Mutations in a minibinder directed against an Alteromonas diguanylate cyclase

The target is a diguanylate cyclase from Alteromonas, possibly a single domain of the full protein. The site spans two helical stretches, Arg52 to Tyr61 and Leu113 to Thr132, together with Asp111 in a loop and strand residues including Glu74, Gln76 and Leu90.

Target sequence: MKDDKLDLFPSLLLVSDLDSGNINFCNKDALDLLGYSREGVTDSNVSNIISRASLIFFESYVRPSLLDSGRFSELQLTVITAQHERIPILANVILHGEQLYWSMHTAKSRDKLYQELIEVRDSLELKTDELTLLSRLDPLTNLLNRRAASADIRKLLDQVNRKFVPVSFLLIDIDFFKNINDKHGHDIGDEVIGVLSHTLKTATRKTDVVARWGGEEFLIVLYNSTQDNARLYCKYLHERIAELRYSRADNITVSIGVTQIPMPQHNTVLQVETLIKEADDALYRAKGEGRNRTIFHTDRHAKI

Starting binder, 66 residues in three helices: DEFEEKLQEALDKAKKLKKKLKNGEKWTDSDYFELAKVSQALFQLYKKVSGKDKEYFRELLKGFKE

This is the structural model for those sequences.
Amino acid sequence: MKDDKLDLFPSLLLVSDLDSGNINFCNKDALDLLGYSREGVTDSNVSNIISRASLIFFESYVRPSLLDSGRFSELQLTVITAQHERIPILANVILHGEQLYWSMHTAKSRDKLYQELIEVRDSLELKTDELTLLSRLDPLTNLLNRRAASADIRKLLDQVNRKFVPVSFLLIDIDFFKNINDKHGHDIGDEVIGVLSHTLKTATRKTDVVARWGGEEFLIVLYNSTQDNARLYCKYLHERIAELRYSRADNITVSIGVTQIPMPQHNTVLQVETLIKEADDALYRAKGEGRNRTIFHTDRHAKI
Amino acid sequence: DEFEEKLQEALDKAKKLKKKLKNGEKWTDSDYFELAKVSQALFQLYKKVSGKDKEYFRELLKGFKE
């Protein structure tokens, strides 16, 4: 950033993209508080620097208000530093163009009542985070969480490296899930995730991996599954999901990105991260081509 | 009157969240959203608090912590 004047302000200043949450700018005070270098912050997202409760509140309540009125004042947030410290922040946010301009101040106060409010909130969030770290299962769905699924997949890849078996990776994302939460609330969003998760679980075998990979993302790893088998499976899955019932009349659809473990070659090393990236790229294309579909990483026209 | 009702309502919601944790249950996204709503509501009440209501507020938080 070439404008050193913004570094002179005794406020925490930050600019982020409205839709993606990517951070484009932090002034010196913001960088110092967050514990990031100026270069490091360009790889960061607002979702990575605020608590989960702050993020969900922002997405469900603050964002609609910003889209309607162009600003939000006195937003209470918890910031998470690079050192994993929790810092209470009071923010004013302005929407201009497709960017959010944040003016933030630490909520340091000698007022004991305010500090007690912060302590109540923080102690509850830290405890639930602790319980999550100790579990292999996602609390809403009882599917594997991302951490546990990654560990199981690494073991699977070690086995495939010794004796090849065809394996397919399916990354699944609920179409327009944010709209469901915006329209019906998070209780209904949780219901949708629950019914989808049950469908995915019943559609897999014991040897398969089925996990909640993100908030609205799921991963299925089909053991001993050729690309042709995965195509038929995805078709079946779309049909099952189209028949789902929950407490609202809205249809649910998903987009699926698929990749296949390559045939073993001399000195080939299989990595979970590479396979997930391939599936994610295919998923991105499925969303871009109209959603409610499956794209394979190897599909030629999808690469263009 | 209105202050005390809103404060009690917010803390009752927080107690439900605390009870889930005591039972070994992890929070869903709806629980996180509820915490954020409660936190924001408590902050708005804090901004308005004065005199006798401030002492009442502090007593209720003290009881909630234990």
């Amino acid at each position: 950033m070439k404008d050193d004047k913004l570094d002179l302000f005794p406020s925490l200043l930050l600019v982020s993209d409205l839709d993606s949450g990517n951070i484009n700018f932090c002034n010196k005070d913001a960088l110092d508080l967050l514990g990031y270098s100026r270069e490091g912050v360009t790889d960061s997202n607002v979702s990575n620097i605020i608590s989960r409760a702050s993020l969900i509140f922002f997405e469900s309540y603050v964002r609609p208000s910003l889209l309607d009125s162009g600003r939000f004042s006195e937003l209470q947030l918890t910031v998470i530093t690079a050192q994993h410290e929790r810092i209470p922040i009071l923010a004013n946010v302005i929407l201009h163009g497709e960017q959010l301009y944040w003016s933030m101040h630490t909520a340091k106060s000698r007022d004991k009542l305010y500090q007690e409010l912060i302590e109540v909130r923080d102690s509850l969030e830290l405890k639930t985070d602790e319980l999550t770290l100790l579990s292999r299962l996602d609390p809403l769905t009882n599917l594997l969480n991302r951490r546990a699924a990654s560990a199981d997949i690494r073991k699977l890849l070690d086995q495939v490296n010794r004796k090849f078996v065809p394996v397919s990776f399916l990354l699944i994302d609920i179409d327009f899930f944010k709209n469901i939460n915006d329209k019906h609330g998070h209780d209904i969003g949780d219901e949708v995730i629950g019914v989808l998760s049950h469908t995915l679980k019943t559609a897999t075998r014991k040897t398969d991996v089925v996990a909640r990979w993100g908030g609205e993302e799921f991963l299925i790893v089909l053991y001993n599954s050729t690309q042709d088998n995965a195509r038929l499976y995805c078709k079946y899955l779309h049909e099952r999901i189209a028949e789902l019932r929950y407490s609202r009349a809205d249809n649910i659809t998903v987009s699926i990105g698929v990749t296949q473990i390559p045939m073993p070659q001399h000195n080939t090393v299989l990595q979970v991260e590479t396979l997930i990236k391939e599936a994610d790229d295919a998923l991105y294309r499925a969303k871009g081509e109209g959603r409610n579909r499956t794209i394979f990483h190897t599909d030629r026209h999808a690469k263009i | 009157d209105e202050f005390e009702e809103k404060l009690q309502e917010a803390l009752d919601k927080a107690k439900k969240l605390k009870k889930k944790l005591k039972n070994g249950e992890k929070w869903t996204d709806s629980d996180y959203f509820e915490l954020a709503k409660v936190s924001q509501a408590l902050f708005q009440l804090y901004k308005k608090v004065s005199g006798k209501d401030k002492e009442y507020f502090r007593e209720l938080l003290k009881g909630f912590k234990e």

None of these binders has been made or assayed, so all structures and outcomes are computed. Each design is built from and compared with the template, the best design up to that point. Mutated positions belong to the binder, and the residues they contact belong to the target.

1. The first design combines Lys18→Trp, Trp27→Met, Ser30→His and Phe33→Trp. Lys18 rests on Leu124, and Trp27 on Leu124, Glu125 and Thr128. Ser30 hydrogen-bonds to Asp187 and Asp190, while Phe33 lies against Ile56, Phe57, Ser60 and His186. Predicted affinity falls sharply. No reliable binding arrangement emerges, so the loss cannot be traced to any one mutation.

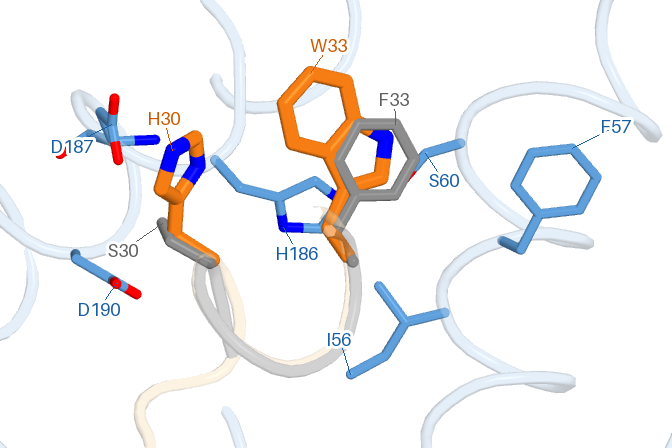
Phe33→Trp and Ser30→His overlaid on the template's pose near target Ile56, Phe57, His186, Asp187 and Asp190, with old side chains gray, new ones orange and target residues blue. Here and below, any dashes link polar atoms that lie close in one sampled model; the description keeps to bonds found in a majority of the models.

2. Phe33→His and Phe43→His replace the ring beside target Ile56 and Phe57 and the ring touching Gln76, Leu90 and Tyr114. Predicted binding is essentially unchanged, and the template stays. His33 keeps Ile56 and Phe57 and hydrogen-bonds to Ser60; His43 keeps Leu90 and Tyr114 and hydrogen-bonds to Glu74. The new polar bonds may offset the reduced packing.

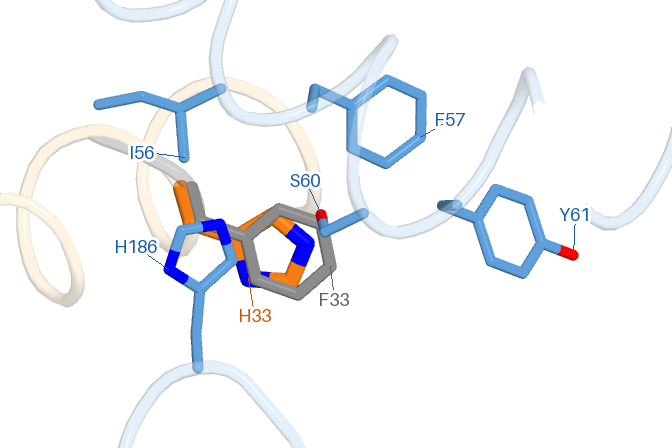
Phe33→His with target Ile56, Phe57, Ser60, Tyr61 and His186.

3. Trp27→Leu shrinks the loop residue covering Leu124, Glu125 and Thr128, and Lys65→Tyr removes a lysine that pairs with Glu119 and touches Val120. This design underperforms in silico. Its placement on the target is too uncertain to show whether the lost ring or the lost charge matters more.

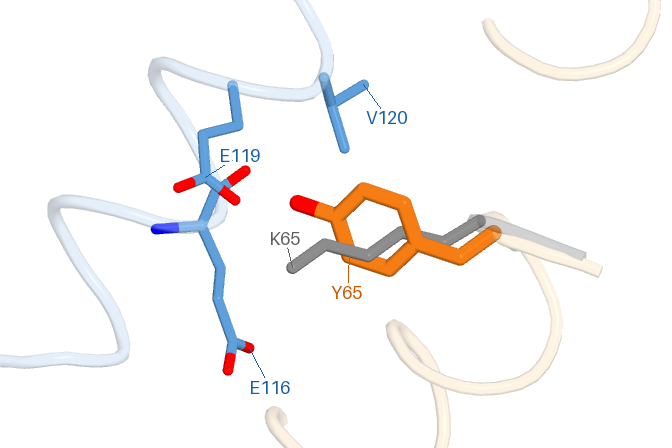
Lys65→Tyr overlaid on the template's pose, with target Glu116, Glu119 and Val120.

4. Lys37→Phe changes a second-helix residue that leans on target Phe57. Predicted affinity rises, and this design becomes the template. Phe37 retains that contact and also reaches Tyr61. An aromatic ring probably suits these two target rings better than a flexible, charged chain does.

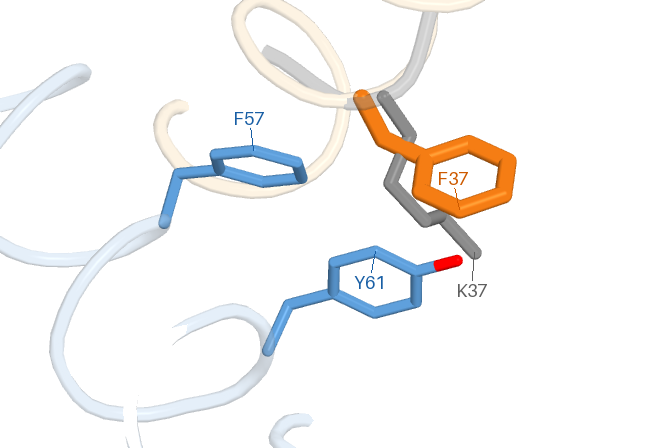
Lys37→Phe with target Phe57 and Tyr61.

5. Tyr32→His, Phe37→Tyr, Phe43→Trp and Phe64→Leu are made together. Tyr32 contacts Arg52, Ala53, Ile56 and Thr128 and hydrogen-bonds to Asp129. Phe37 meets Phe57 and Tyr61, Phe43 meets Gln76, Leu90 and Tyr114, and Phe64 meets Val120. The calculation strongly disfavors the combination. His32 holds only Ala53 and Ile56, whereas the other new residues keep their partners and Trp43 adds a hydrogen bond to Glu74. The broken link between the target's helices at position 32 is a plausible cause, although contacts with Leu117 and Glu119 are also lost elsewhere.

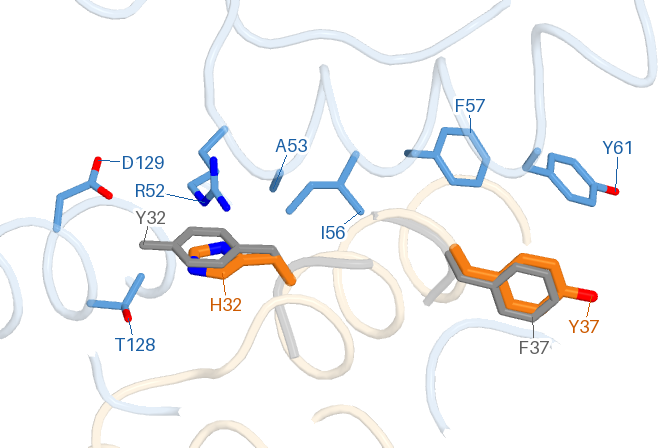
Tyr32→His and Phe37→Tyr with target Arg52, Ala53, Ile56, Phe57, Tyr61, Thr128 and Asp129.

6. Tyr46→Glu replaces a ring that hydrogen-bonds to Asp111 and lies across Leu113, Tyr114 and Leu117. Predicted binding is much weaker. Glu46 gives up this packing and brings a negative charge close to Asp111, and the binder's third helix loses its salt bridges to Glu116 and Glu119. Repulsion and an uncovered hydrophobic patch probably both contribute.

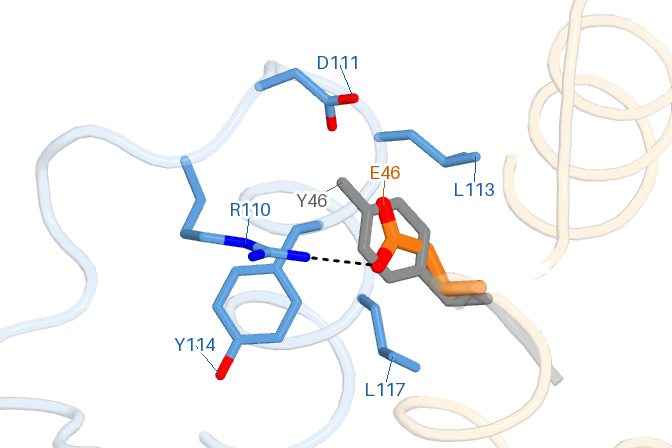
Tyr46→Glu with target Asp111, Leu113, Tyr114 and Leu117.

7. Leu21→Gln alters a contact with Leu124, Lys127 and Thr128, and Arg58→Ile a residue that touches Leu113 and pairs with Glu116. Predicted affinity falls. Gln21 hydrogen-bonds to the backbone of Leu124 but leaves Lys127 and Thr128. Ile58 keeps only Leu113, and binder Lys65 takes over the bridge to Glu116. Reduced nonpolar coverage at position 21 may be responsible, though the two effects are not separated.

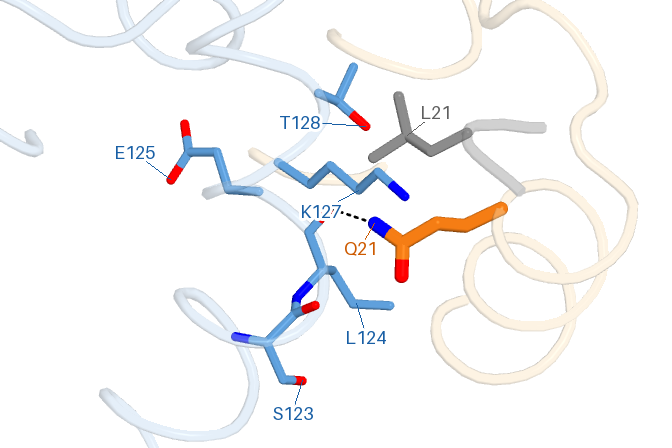
Leu21→Gln with target Leu124, Lys127 and Thr128.

8. In Gln40→Leu, the original side chain touches target Phe57 and hydrogen-bonds to the backbone of Glu74 and Gln76. The mutation is disfavored by the calculation. Leu40 still meets Phe57 but cannot bond to the strand, and binder residues 35, 36 and 39 lose contacts as well. The amide appears to hold this helix in position.

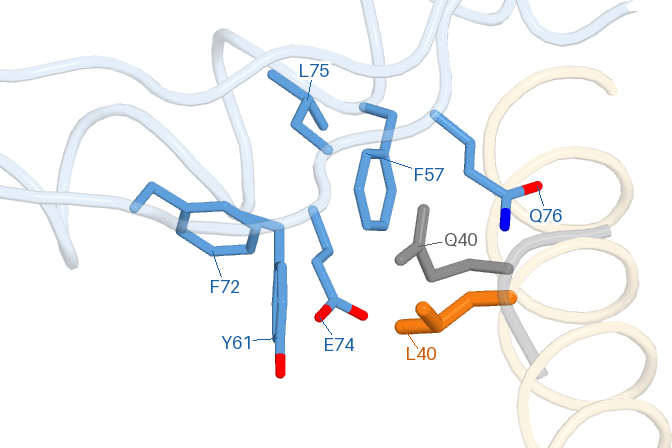
Gln40→Leu with target Phe57, Glu74, Leu75 and Gln76.

9. Ser39→Phe enlarges a residue lying against Arg121. The design underperforms by a wide margin in silico. It has no dependable modelled position on the target, so crowding by the ring is only a likely explanation.

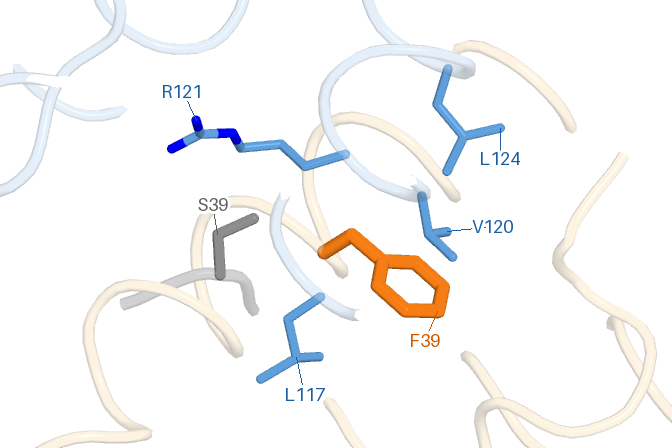
Ser39→Phe with target Leu117, Val120, Arg121 and Leu124.

10. Lys26→Ala shortens a loop residue touching Pro139, and Phe43→Tyr adds a hydroxyl to the ring on Gln76, Leu90 and Tyr114. Predicted binding is stronger, and both mutations enter the template. Ala26 sits against Leu131, Thr132 and Pro139, while Tyr43 keeps the earlier packing and hydrogen-bonds to Glu74. Either may help, but His43 and Trp43 form that bond in designs that do not improve, so the bond alone is no guarantee.

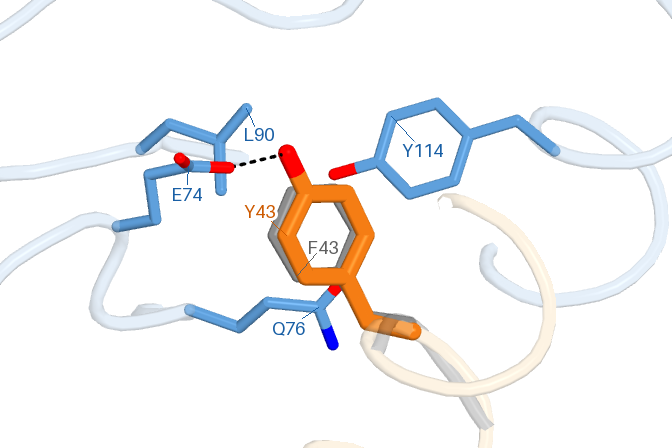
Phe43→Tyr with target Glu74, Gln76, Leu90 and Tyr114.

11. Leu21→Ala trims a side chain now touching Leu124, Lys127, Thr128 and Leu131, and Ser39→Tyr enlarges one that only grazes Gln76 and Arg121. Predicted affinity drops steeply. Ala21 scarcely reaches the target, while Tyr39 presses against Gln76, Leu117, Ile118 and Arg121. Despite those contacts, the ring may wedge the helices apart, consistent with design 9; the lost leucine could also account for the drop.

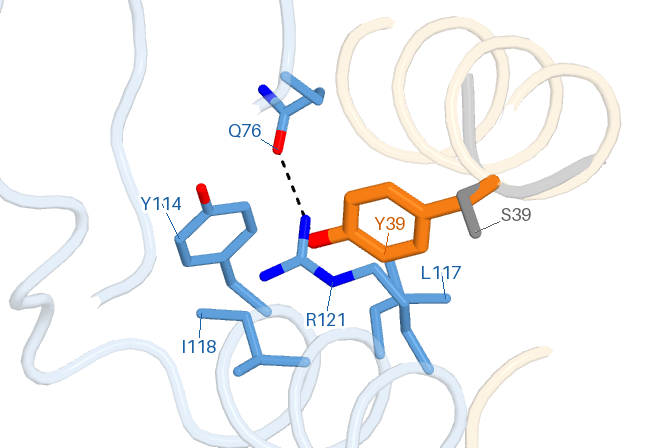
Ser39→Tyr with target Gln76, Leu117, Ile118 and Arg121.

12. Ala14→Leu changes a residue with no consistent target contact, and Ala36→Gly removes a methyl group touching Ala53 and Phe57. The pair outperforms the template in silico and is carried forward. Leu14 only brushes Val120 and Leu124, and Gly36 is barely in reach of Phe57. These faint contacts do not explain the gain.

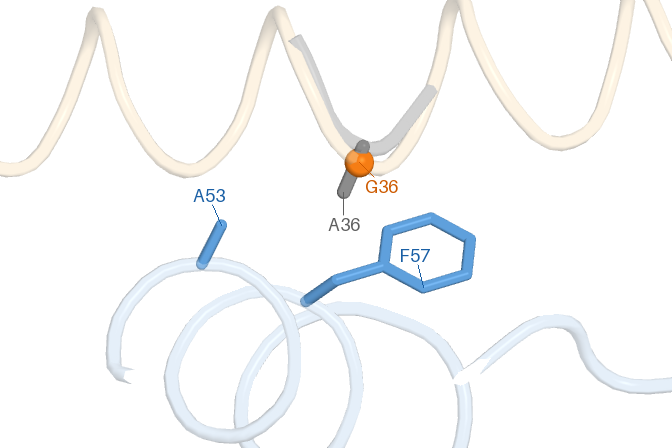
Ala36→Gly with target Ala53 and Phe57.

13. Leu21→Ile, Gly36→Met, Leu60→Gln and Glu66→Gln come together. Leu21 covers Leu124, Lys127, Thr128 and Leu131, Gly36 grazes Phe57, and the other two make no lasting target contact. The calculation favors this design, which becomes the template. Ile21 keeps the same partners, and both glutamines stay clear of the target. Met36 extends to Ala53, Ser54, Phe57 and Arg121. Filling this space between the target's helices is the most visible explanation, though it is not tested alone.

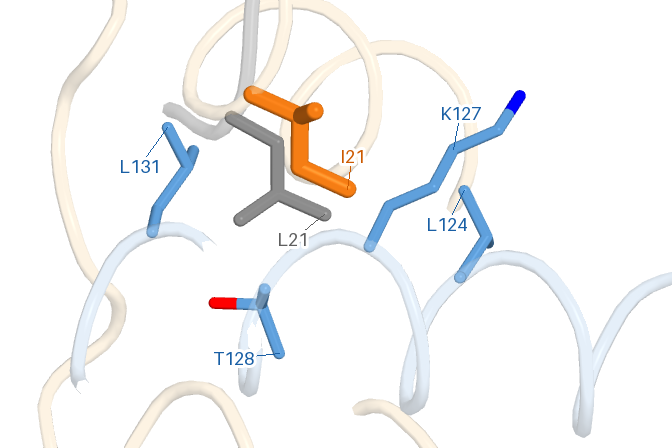
Leu21→Ile with target Leu124, Lys127, Thr128 and Leu131.

14. Phe57→Leu and Phe64→Leu reduce two rings on the binder's third helix, the first on Leu113 and Leu117, the second on Val120. Predicted binding is weaker. Leu64 keeps Val120, but Leu57 and binder Tyr46 both lose Leu117. New hydrogen bonds from binder Ser39 to Gln76 and Arg121 apparently fail to make up for the thinner hydrophobic packing.

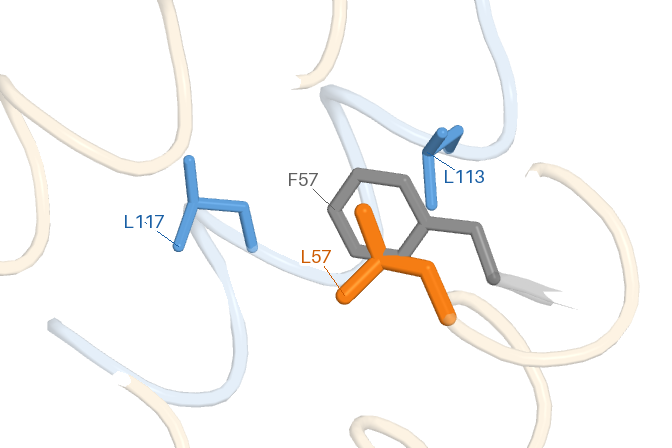
Binder Phe57→Leu with target Leu113 and Leu117.

15. This design introduces Tyr32→Leu, Leu35→Arg, Met36→Trp and Tyr46→Arg. Tyr32 links Arg52, Ala53 and Ile56 with Thr128 and Asp129, and Leu35 touches Arg121, Leu124 and Glu125. Met36 lies among Ala53, Ser54, Phe57 and Arg121, while Tyr46 covers Asp111, Leu113, Tyr114 and Leu117. Predicted affinity falls far below the template's. Leu32 keeps only Ala53 and Ile56, and Arg35 only the like-charged Arg121. Trp36 additionally reaches Gln76 and Leu77, and Arg46 keeps its partners and forms a salt bridge with Asp111. The losses at 32 and 35 may outweigh these additions, or the bulky tryptophan may itself fit poorly.

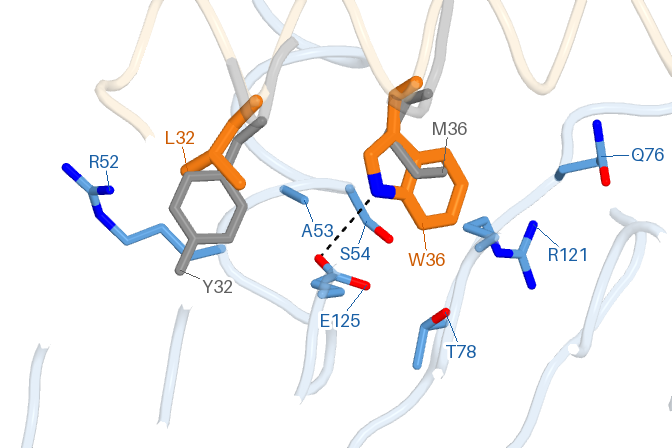
Met36→Trp and Tyr32→Leu with target Arg52, Ala53, Ser54, Gln76 and Arg121.

16. Tyr32→Glu alone replaces the ring that contacts Arg52, Ala53, Ile56 and Thr128 and hydrogen-bonds to Asp129. It is strongly disfavored by the calculation. Glu32 forms a salt bridge with Arg52 and hydrogen bonds with Thr128 and Thr132, but sits near the negative Asp129. Since the histidine and leucine designs also fare badly, the tyrosine's combination of reach, ring and hydroxyl probably matters beyond any charge repulsion.

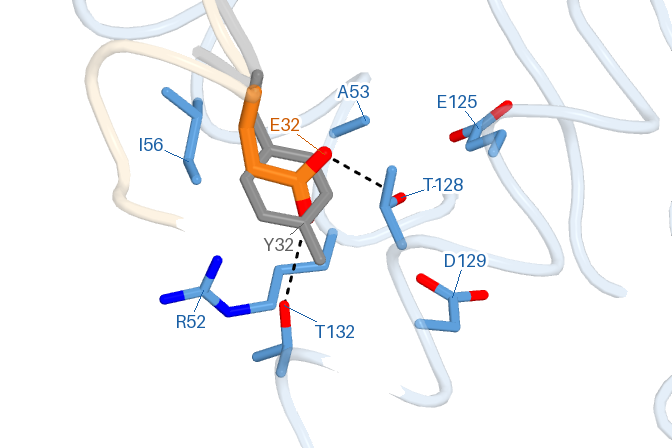
Tyr32→Glu with target Arg52, Ala53, Ile56, Thr128, Asp129 and Thr132.

The best overall is design 13, with much stronger predicted binding than the starting binder and a confidently modelled interface. It carries Ala14→Leu, Leu21→Ile, Lys26→Ala, Ala36→Met, Lys37→Phe, Phe43→Tyr, Leu60→Gln and Glu66→Gln.

Final sequence: DEFEEKLQEALDKLKKLKKKIKNGEAWTDSDYFELMFVSQALYQLYKKVSGKDKEYFREQLKGFKQ

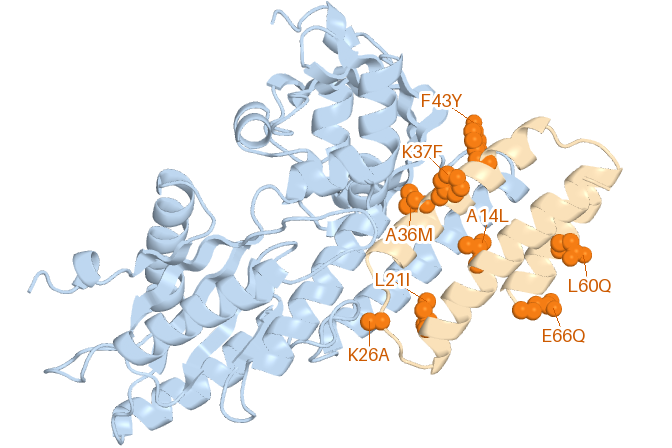
The final complex, with the target pale blue, the binder pale orange and side chains that differ from the start as orange spheres.

The predictions favor a binder whose second helix carries most of the interface. Single mutations give the clearest evidence: Tyr32 spanning the target's helices and bonding to Asp129, Phe37 against target Phe57 and Tyr61, a small residue such as Ser39 beside Arg121, the Gln40 amide on the strand backbone, and Tyr46 over Leu113, Tyr114 and Leu117.

Combined mutations suggest, less firmly, a flexible nonpolar Met36 between the target's helices and Tyr43 beside Glu74. They also point to leucine or isoleucine at binder position 21, with Trp27 and Leu35, around target Leu124, and to the binder's Phe57 on target Leu113 and Leu117. In the final model, binder Asp29, Lys47, Lys54 and Lys65 add salt bridges to target Arg52, Glu74, Asp111 and Glu119, respectively.

The calculations disfavor glutamate at binder positions 32 and 46, where it faces target aspartates, aromatic bulk at 39, and loss of the hydrogen-bonding side chain at 40. Designs that give up broad nonpolar packing for a new hydrogen bond or salt bridge generally bring no predicted gain.